This notebook follows a nanobody, numbered sequentially along its chain, against the DUF3791 domain-containing protein from Bacteroidales.

Target sequence: MNEQIDIPAELYEDEVVCFFADRYHTSTENVVRCFLVQDGICPEQENEPITFRLEDNEMEIMRGLIYGSHS
Starting nanobody: QVQLVESGGGLVQAEGSLRLSCLVSGDTSDIFFTGWYRQAPGKQREFVARILLGTDIKYADSVRGRFTISKDNSKKTLYLQMGSLQPEDTAVYYCRLVNPRNYWGQGTQVTVSS

The predicted pose of the binder on its target:
């Protein structure tokens, strides 16, 4: 099942995450899910396949948003 | 590494203007996102304005027409020109940059008196 990763609720409305959602014609929830699958944190669910892939620079941005501390 | 330093805040009367600056020090290549957010006492930090991919500008509805975001790449500075200020604009204003790491400044206080 899913690992316990604390995704900040505000991330789903983050302007950068919204931009990725628009770019891939999907939801911010799916952008975060795609990240978690590509980063090896969550397995892809067969009933919810991922139809796009984040590029390496986009993955790095997402890592900073999800794992970066607020300063 | 990147550091962001906001300046230009202060006390201003309603209907006044202020210009905020965000000086970016460090590596300014590969900037994806620059923007301004604000946080009023007791409220969540909220989006104000941003530039994506160097040219794609967006404003929050509450500031559209009154605030203007801009940048000067030669001075490594992001600006927020704030006009027609109202007491509701009172907040700490933060600069944000993503390159791809996510950076925030320490904030600058803007206080609008009635």
């Amino acid at each position: 099942m899913n690992e316990q990763i604390d995704i900040p609720a505000e991330l789903y409305e983050d302007e950068v995450v919204c931009f990725f959602a628009d770019r891939y014609h999907t939801s911010t929830e799916n952008v975060v899910r795609c990240f978690l699958v590509q980063d090896g944190i969550c397995p892809e669910q067969e009933n919810e396949p991922i139809t796009f892939r984040l590029e390496d620079n986009e993955m790095e941005i997402m890592r900073g948003l999800i794992y970066g501390s607020h300063s | 590494q990147v550091q962001l330093v906001e300046s230009g805040g202060g006390l201003v009367q309603a209907e006044g203007s202020l210009r905020l600056s965000c000086l970016v020090s460090g590596d300014t290549s590969d900037i994806f996102f620059t923007g301004w957010y604000r946080q009023a006492p007791g409220k969540q930090r909220e989006f104000v304005a941003r530039i994506l991919l160097g040219t794609d500008i967006k404003y929050a509805d509450s500031v559209r027409g009154r605030f203007t975001i801009s940048k000067d790449n030669s001075k490594k500075t992001l600006y927020l020109q704030m006009g027609s200020l109202q007491p509701e604009d009172t907040a700490v204003y933060y600069c944000r940059l993503v390159n791809p790491r996510n950076y925030w400044g320490q904030g600058t206080q803007v206080t609008v008196s009635s």

Both the complexes and the verdicts on binding were computed, the latter from modelled structures and how well their interfaces scored; nothing here was measured.

Trial 1 made one substitution in CDR1, F32T. The entry for F32T listed its predicted effect on binding as unfavorable. In the starting design, the binder's Phe32 lay against the target's Val16, Phe19, Phe20 and Ile61. With Thr32 the model gave no trustworthy placement, so the new contacts could not be read. A likely reason is that threonine, small and partly polar, could not replace a large aromatic ring among greasy neighbors. The starting design stayed the incumbent.

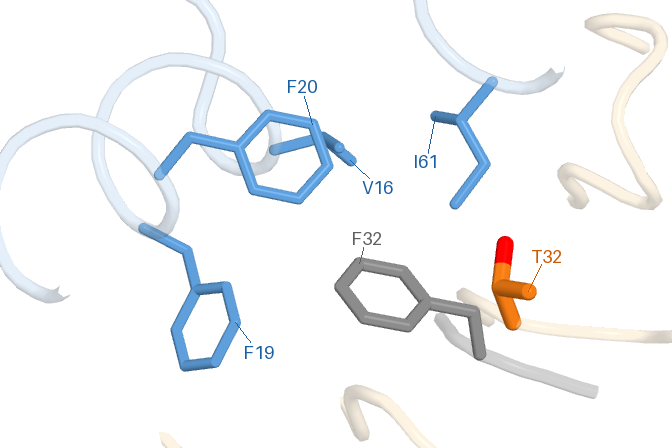
Close-up of F32T, with the old side chain gray, the new one orange and the target's Val16, Phe19, Phe20 and Ile61 blue. The close-ups each come from a single predicted structure, whose polar contacts are dashed; some don't hold up in repeat predictions, and the text doesn't count them.

Trial 2 combined T28A and F33M in CDR1 with P100G in CDR3. Relative to the incumbent, the trio was predicted to make the interaction neither stronger nor weaker. Residue 28 had no steady contact with the target before or after. Phe33 had touched the target's Glu15 and Val16; Met33 kept only Val16. Pro100 had rested on Glu60 and Ile61, whereas Gly100 made only faint contact with Glu60, Ile61 and Gly64. Presumably methionine, still hydrophobic, preserved enough of the greasy contact, though the separate effects cannot be told apart. The incumbent was unchanged.

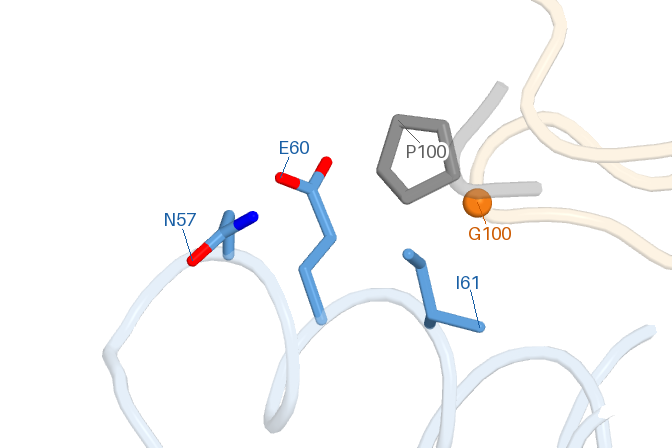
Close-up of P100G, with the target's Asn57, Glu60 and Ile61.

Trial 3 paired I31V in CDR1 with L53E in CDR2. The variant carrying both was predicted to gain affinity, by a plain margin. Residue 31 had no steady contact with the target in either form. Leu53 had lain against the target's Phe19; Glu53 kept that contact and added a salt bridge to Arg23. The new pairing of opposite charges probably helped, but the two substitutions were not tested apart. This design became the incumbent.

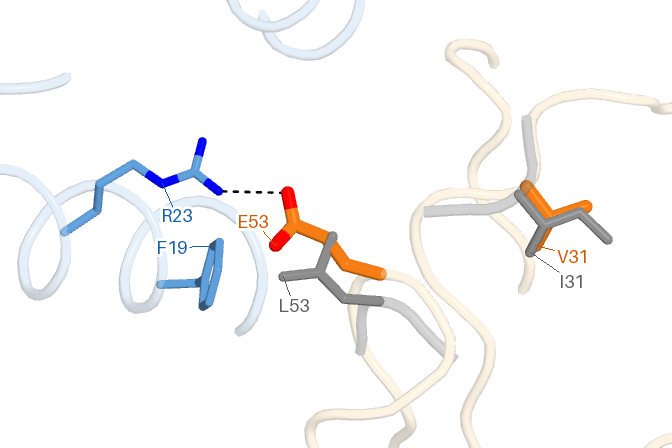
Close-up of L53E and I31V, with the target's Phe19 and Arg23.

Trial 4 changed two neighbors in CDR1, F32I and F33T. The entry for the pair listed its predicted effect on binding as strongly unfavorable. Phe32 had covered the target's Val16, Phe19, Phe20 and Ile61, while Phe33 had touched Glu15 and Val16. Neither replacement could be placed reliably. Both aromatic rings were lost at once, which may have stripped too much hydrophobic surface from CDR1; which loss mattered more is unknown. The incumbent from trial 3 stood.

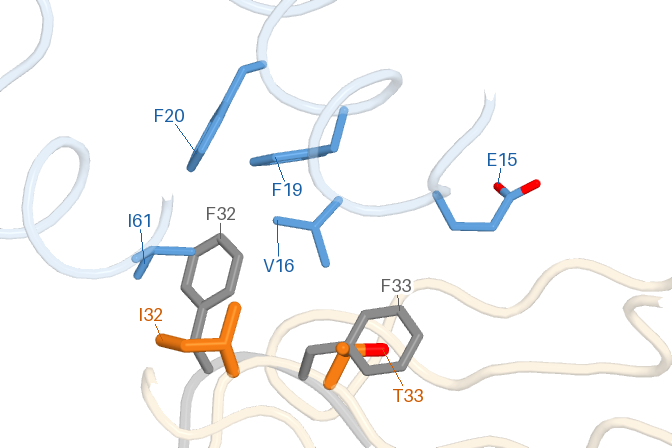
Close-up of F32I and F33T, with the target's Glu15, Val16, Phe19, Phe20 and Ile61.

Trial 5 made F33W alone. Relative to the incumbent, F33W was predicted to make the interaction with the target weaker. Phe33 had sat against Glu15 and Val16, and the model offered no dependable position for Trp33. Tryptophan is aromatic too, so its greater bulk is the likelier problem, though the contacts cannot confirm it. The incumbent was kept.

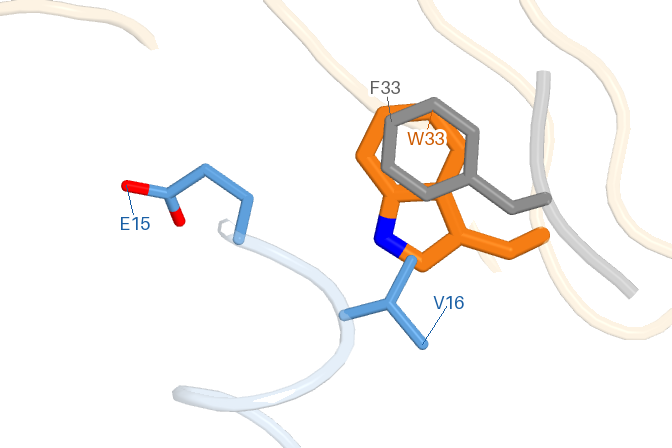
Close-up of F33W, with the target's Glu15 and Val16.

Trial 6 joined F32M in CDR1 to R96K and P100H in CDR3. The triple variant was predicted to lose a great deal of affinity. Before the change, Phe32 held its four hydrophobic contacts, Arg96 formed a salt bridge with the target's Asp14, and Pro100 rested on Glu60 and Ile61. None of the new side chains had a reliable placement. Lysine keeps arginine's positive charge, so loss of charge at 96 cannot be the explanation; beyond that, the three effects stay entangled. The incumbent remained.

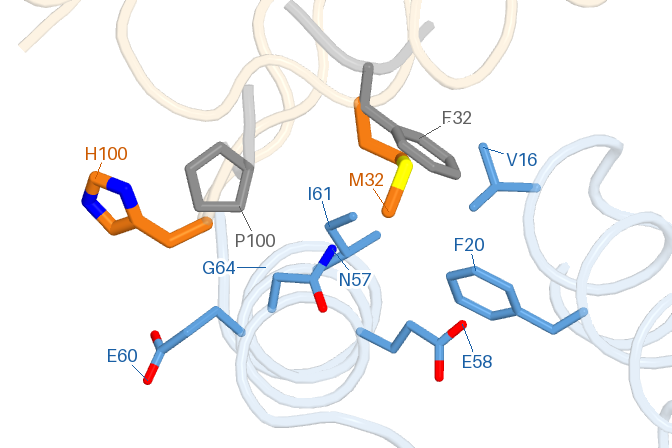
Close-up of F32M and P100H, with the target's Val16, Phe20, Asn57, Glu58, Glu60, Ile61 and Gly64.

Trial 7 brought together F33V in CDR1 with R96Q and N102R in CDR3. The entry for this trio listed its predicted effect on binding as strongly unfavorable. Phe33 had touched Glu15 and Val16, Arg96 had paired with Asp14, and Asn102 had lain against the target's Leu65. No new contacts could be read with any trust. Glutamine carries no charge and could not have kept the salt bridge to Asp14, a plausible part of the loss but not an isolated one. The incumbent did not change.

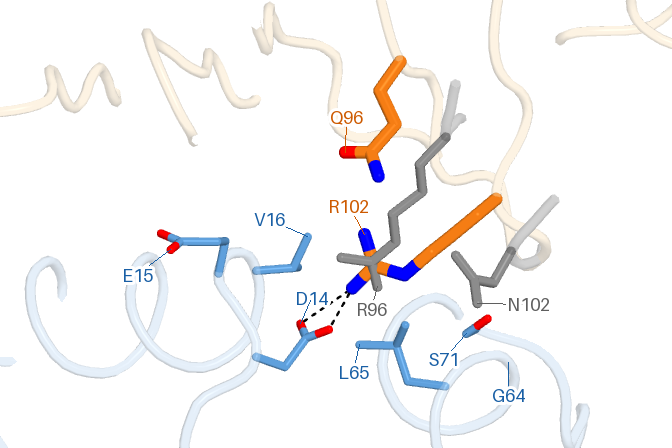
Close-up of N102R and R96Q, with the target's Asp14, Glu15, Val16, Gly64, Leu65 and Ser71.

Trial 8 combined F32H in CDR1 with R50N and L52S in CDR2. Relative to the incumbent, the three together were predicted to make the interaction weaker. His32 reached only the target's Asn57 and Ile61, giving up Val16, Phe19 and Phe20. Arg50 had formed a salt bridge with Glu15, and Asn50 had no steady contact. Ser52 still met Phe19, as Leu52 had. The unchanged Phe33 moved onto Phe19, Phe20 and Ile61 and left Glu15. That shift apparently did not make up for the lost contacts and charge pairing. The incumbent held.

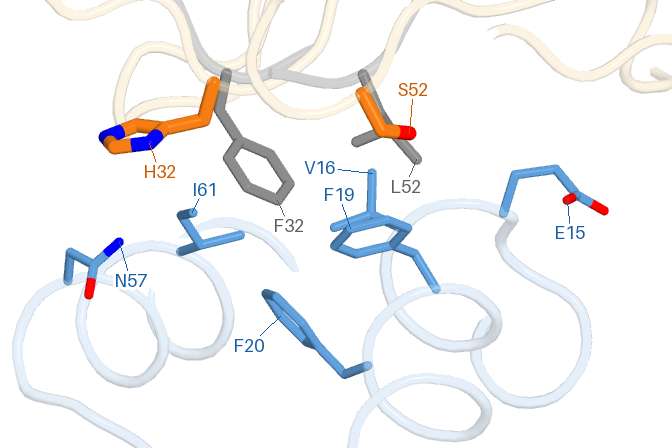
Close-up of F32H and L52S, with the target's Glu15, Val16, Phe19, Phe20, Asn57 and Ile61.

Trial 9 put F32D in CDR1 together with P100G and N102H in CDR3. The variant was predicted to lose a great deal of affinity. Phe32 had been surrounded by Val16, Phe19, Phe20 and Ile61, Pro100 had rested on Glu60 and Ile61, and Asn102 on Leu65. The model could not settle any of the replacements. A negative charge placed among hydrophobic side chains is a likely contributor, although the trial did not separate it from the rest. The incumbent stayed.

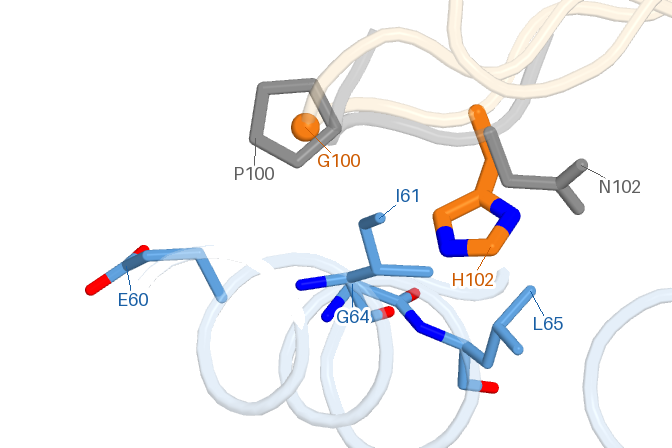
Close-up of N102H and P100G, the variant laid onto the earlier design's pose, with the target's Glu60, Ile61, Gly64 and Leu65.

Trial 10 tested P100I alone, in CDR3. The entry for P100I listed its predicted effect on binding as unfavorable. Pro100 had rested on Glu60 and Ile61; Ile100 kept only marginal contact with Glu60 and Gly64, and none with Ile61. Isoleucine is hydrophobic enough for this spot, so its different shape may be what spoiled the fit. The incumbent from trial 3 continued.

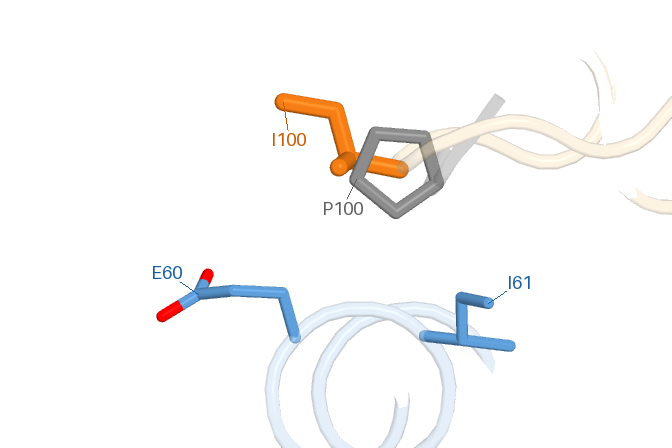
Close-up of P100I, with the target's Glu60 and Ile61.

Trial 11 combined F33M in CDR1 with P100G and R101G in CDR3. Relative to the incumbent, the trio was predicted to make the interaction plainly stronger. Met33 held Val16 but not Glu15, and Gly100 made only faint contact with Glu60, Ile61 and Gly64. Residue 101 had no steady contact in either form. The unchanged Val98 gained contact with Val16. Two small glycines may have let CDR3 settle differently, but credit cannot be divided among the three. This design became the incumbent.

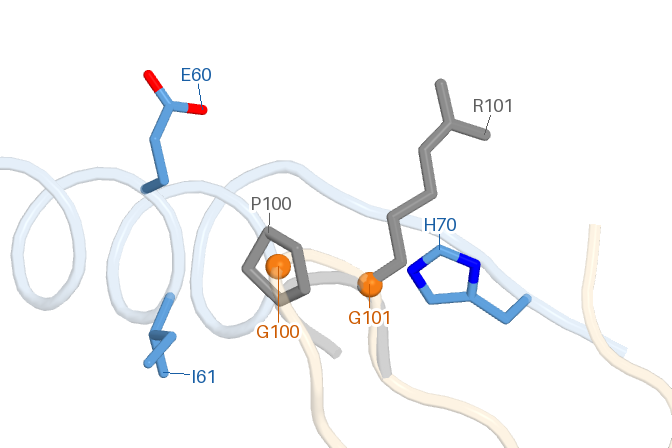
Close-up of P100G and R101G, with the target's Glu60, Ile61 and His70.

Trial 12 paired E53D in CDR2 with R96Y in CDR3. The double variant was predicted to lose a great deal of affinity. Glu53 had met Phe19 and bridged to Arg23, while Arg96 had bridged to Asp14. Neither new side chain was placed dependably. Tyrosine has no positive charge to offer Asp14, and aspartate, though still negative, is shorter than glutamate; either could have contributed. The incumbent from trial 11 remained.

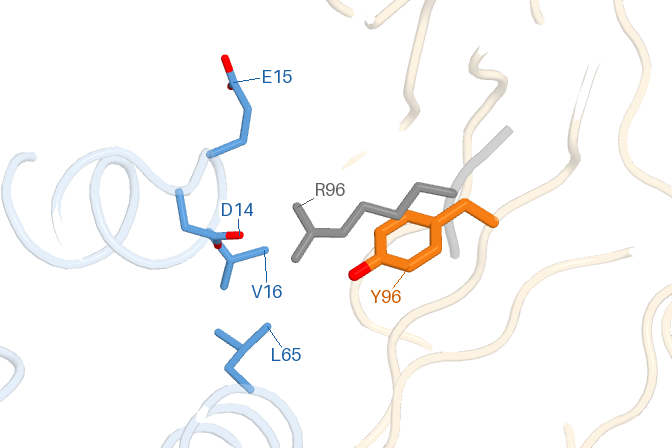
Close-up of R96Y, with the target's Asp14, Glu15, Val16 and Leu65.

Trial 13 made S29F in CDR1. The entry for S29F listed its predicted effect on binding as null. Neither Ser29 nor Phe29 had a steady contact with the target, so a large hydrophobic ring there probably had nothing to grip. The incumbent was retained.

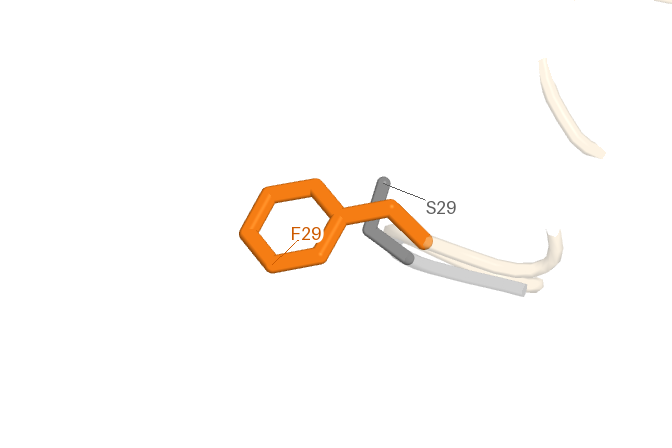
Close-up of S29F, with no target residue close enough to be drawn.

Trial 14 joined F32Y in CDR1 to K58R in CDR2. Relative to the incumbent, the pair was predicted to make the interaction neither stronger nor weaker. Tyr32 kept Val16, Phe20 and Ile61 but lost Phe19. Arg58 preserved the salt bridge that Lys58 had made with Glu15, without its closer packing. Keeping an aromatic ring at 32 and a positive charge at 58 probably explains the even result. The incumbent was not replaced.

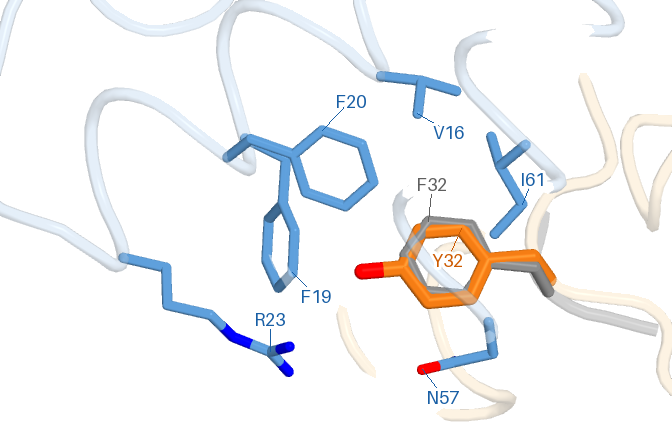
Close-up of F32Y, with the target's Val16, Phe19, Phe20, Arg23, Asn57 and Ile61.

Trial 15 made L52I alone, in CDR2. The L52I variant was predicted to gain affinity, again by a plain margin. Ile52 touched Phe19 just as Leu52 had, and the unchanged Asp56 gained contact with Phe19. The two side chains are equally large and greasy, so the difference may lie in shape; the contacts explain it only partly. This design became the incumbent.

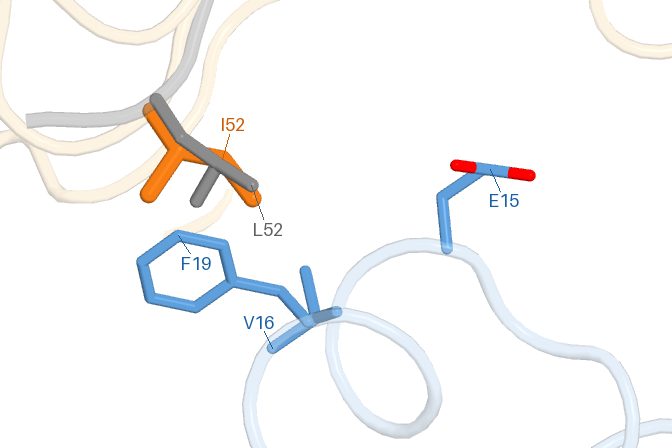
Close-up of L52I, with the target's Glu15, Val16 and Phe19.

Trial 16 combined M33F in CDR1 with I52L and E53L in CDR2. The entry for the trio listed its predicted effect on binding as strongly unfavorable. Phe33 regained Glu15 alongside Val16, and Leu52 still met Phe19. Leu53 lay against Phe19 but lost the salt bridge to Arg23. Contacts from Asp56 to Phe19 and from Val98 to Val16 also disappeared. Losing the charge pairing probably hurt, though the shares are unknown. The incumbent from trial 15 stood.

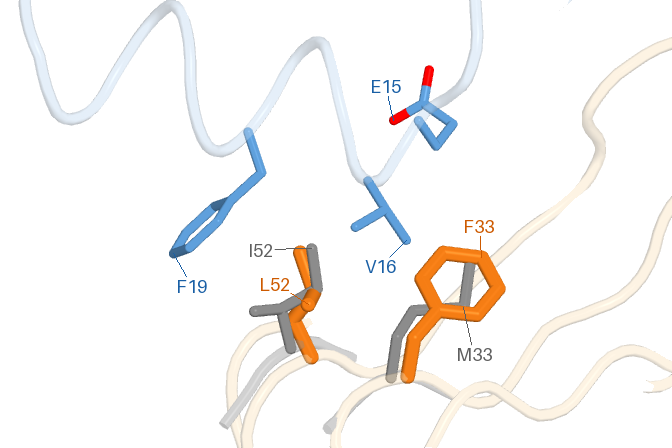
Close-up of M33F and I52L, with the target's Glu15, Val16 and Phe19.

The best design overall was therefore that of trial 15, predicted to bind far better than the starting nanobody.

Final nanobody: QVQLVESGGGLVQAEGSLRLSCLVSGDTSDVFMTGWYRQAPGKQREFVARIIEGTDIKYADSVRGRFTISKDNSKKTLYLQMGSLQPEDTAVYYCRLVNGGNYWGQGTQVTVSS

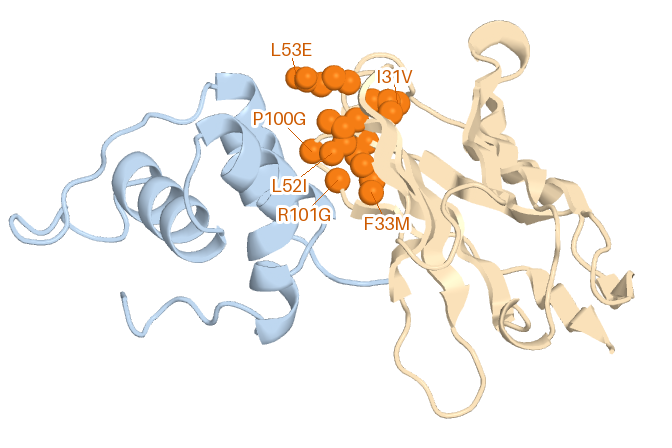
The whole final complex, with the target pale blue, the binder pale orange and the side chains that differ from the start shown as orange spheres.

The predictions favor a binder that covers the target's hydrophobic patch of Val16, Phe19, Phe20, Ile61 and Leu65 and answers the charges around it. Position 32 wants an aromatic ring: phenylalanine served throughout and tyrosine was tolerated, while threonine alone was worse and isoleucine, methionine, histidine and aspartate all appeared in losing combinations. Position 33 accepted phenylalanine or methionine, depending on the background, but not tryptophan. At 52, isoleucine was favored over leucine against Phe19.

For charge, glutamate at 53 suits Arg23, and a positive residue at 58 suits Glu15. Arginine at 96 pairs with Asp14; every replacement there fell in a losing group, so its own weight is unproven. Asn102 is likewise best left beside Leu65, with the same doubt. At 100, glycine was workable in the right company, while isoleucine alone was unfavorable. Positions 28 and 29 made no steady contact and offered little to gain. Above all, the predictions advise against polar or charged side chains at 32 and against giving up the partner of Arg23.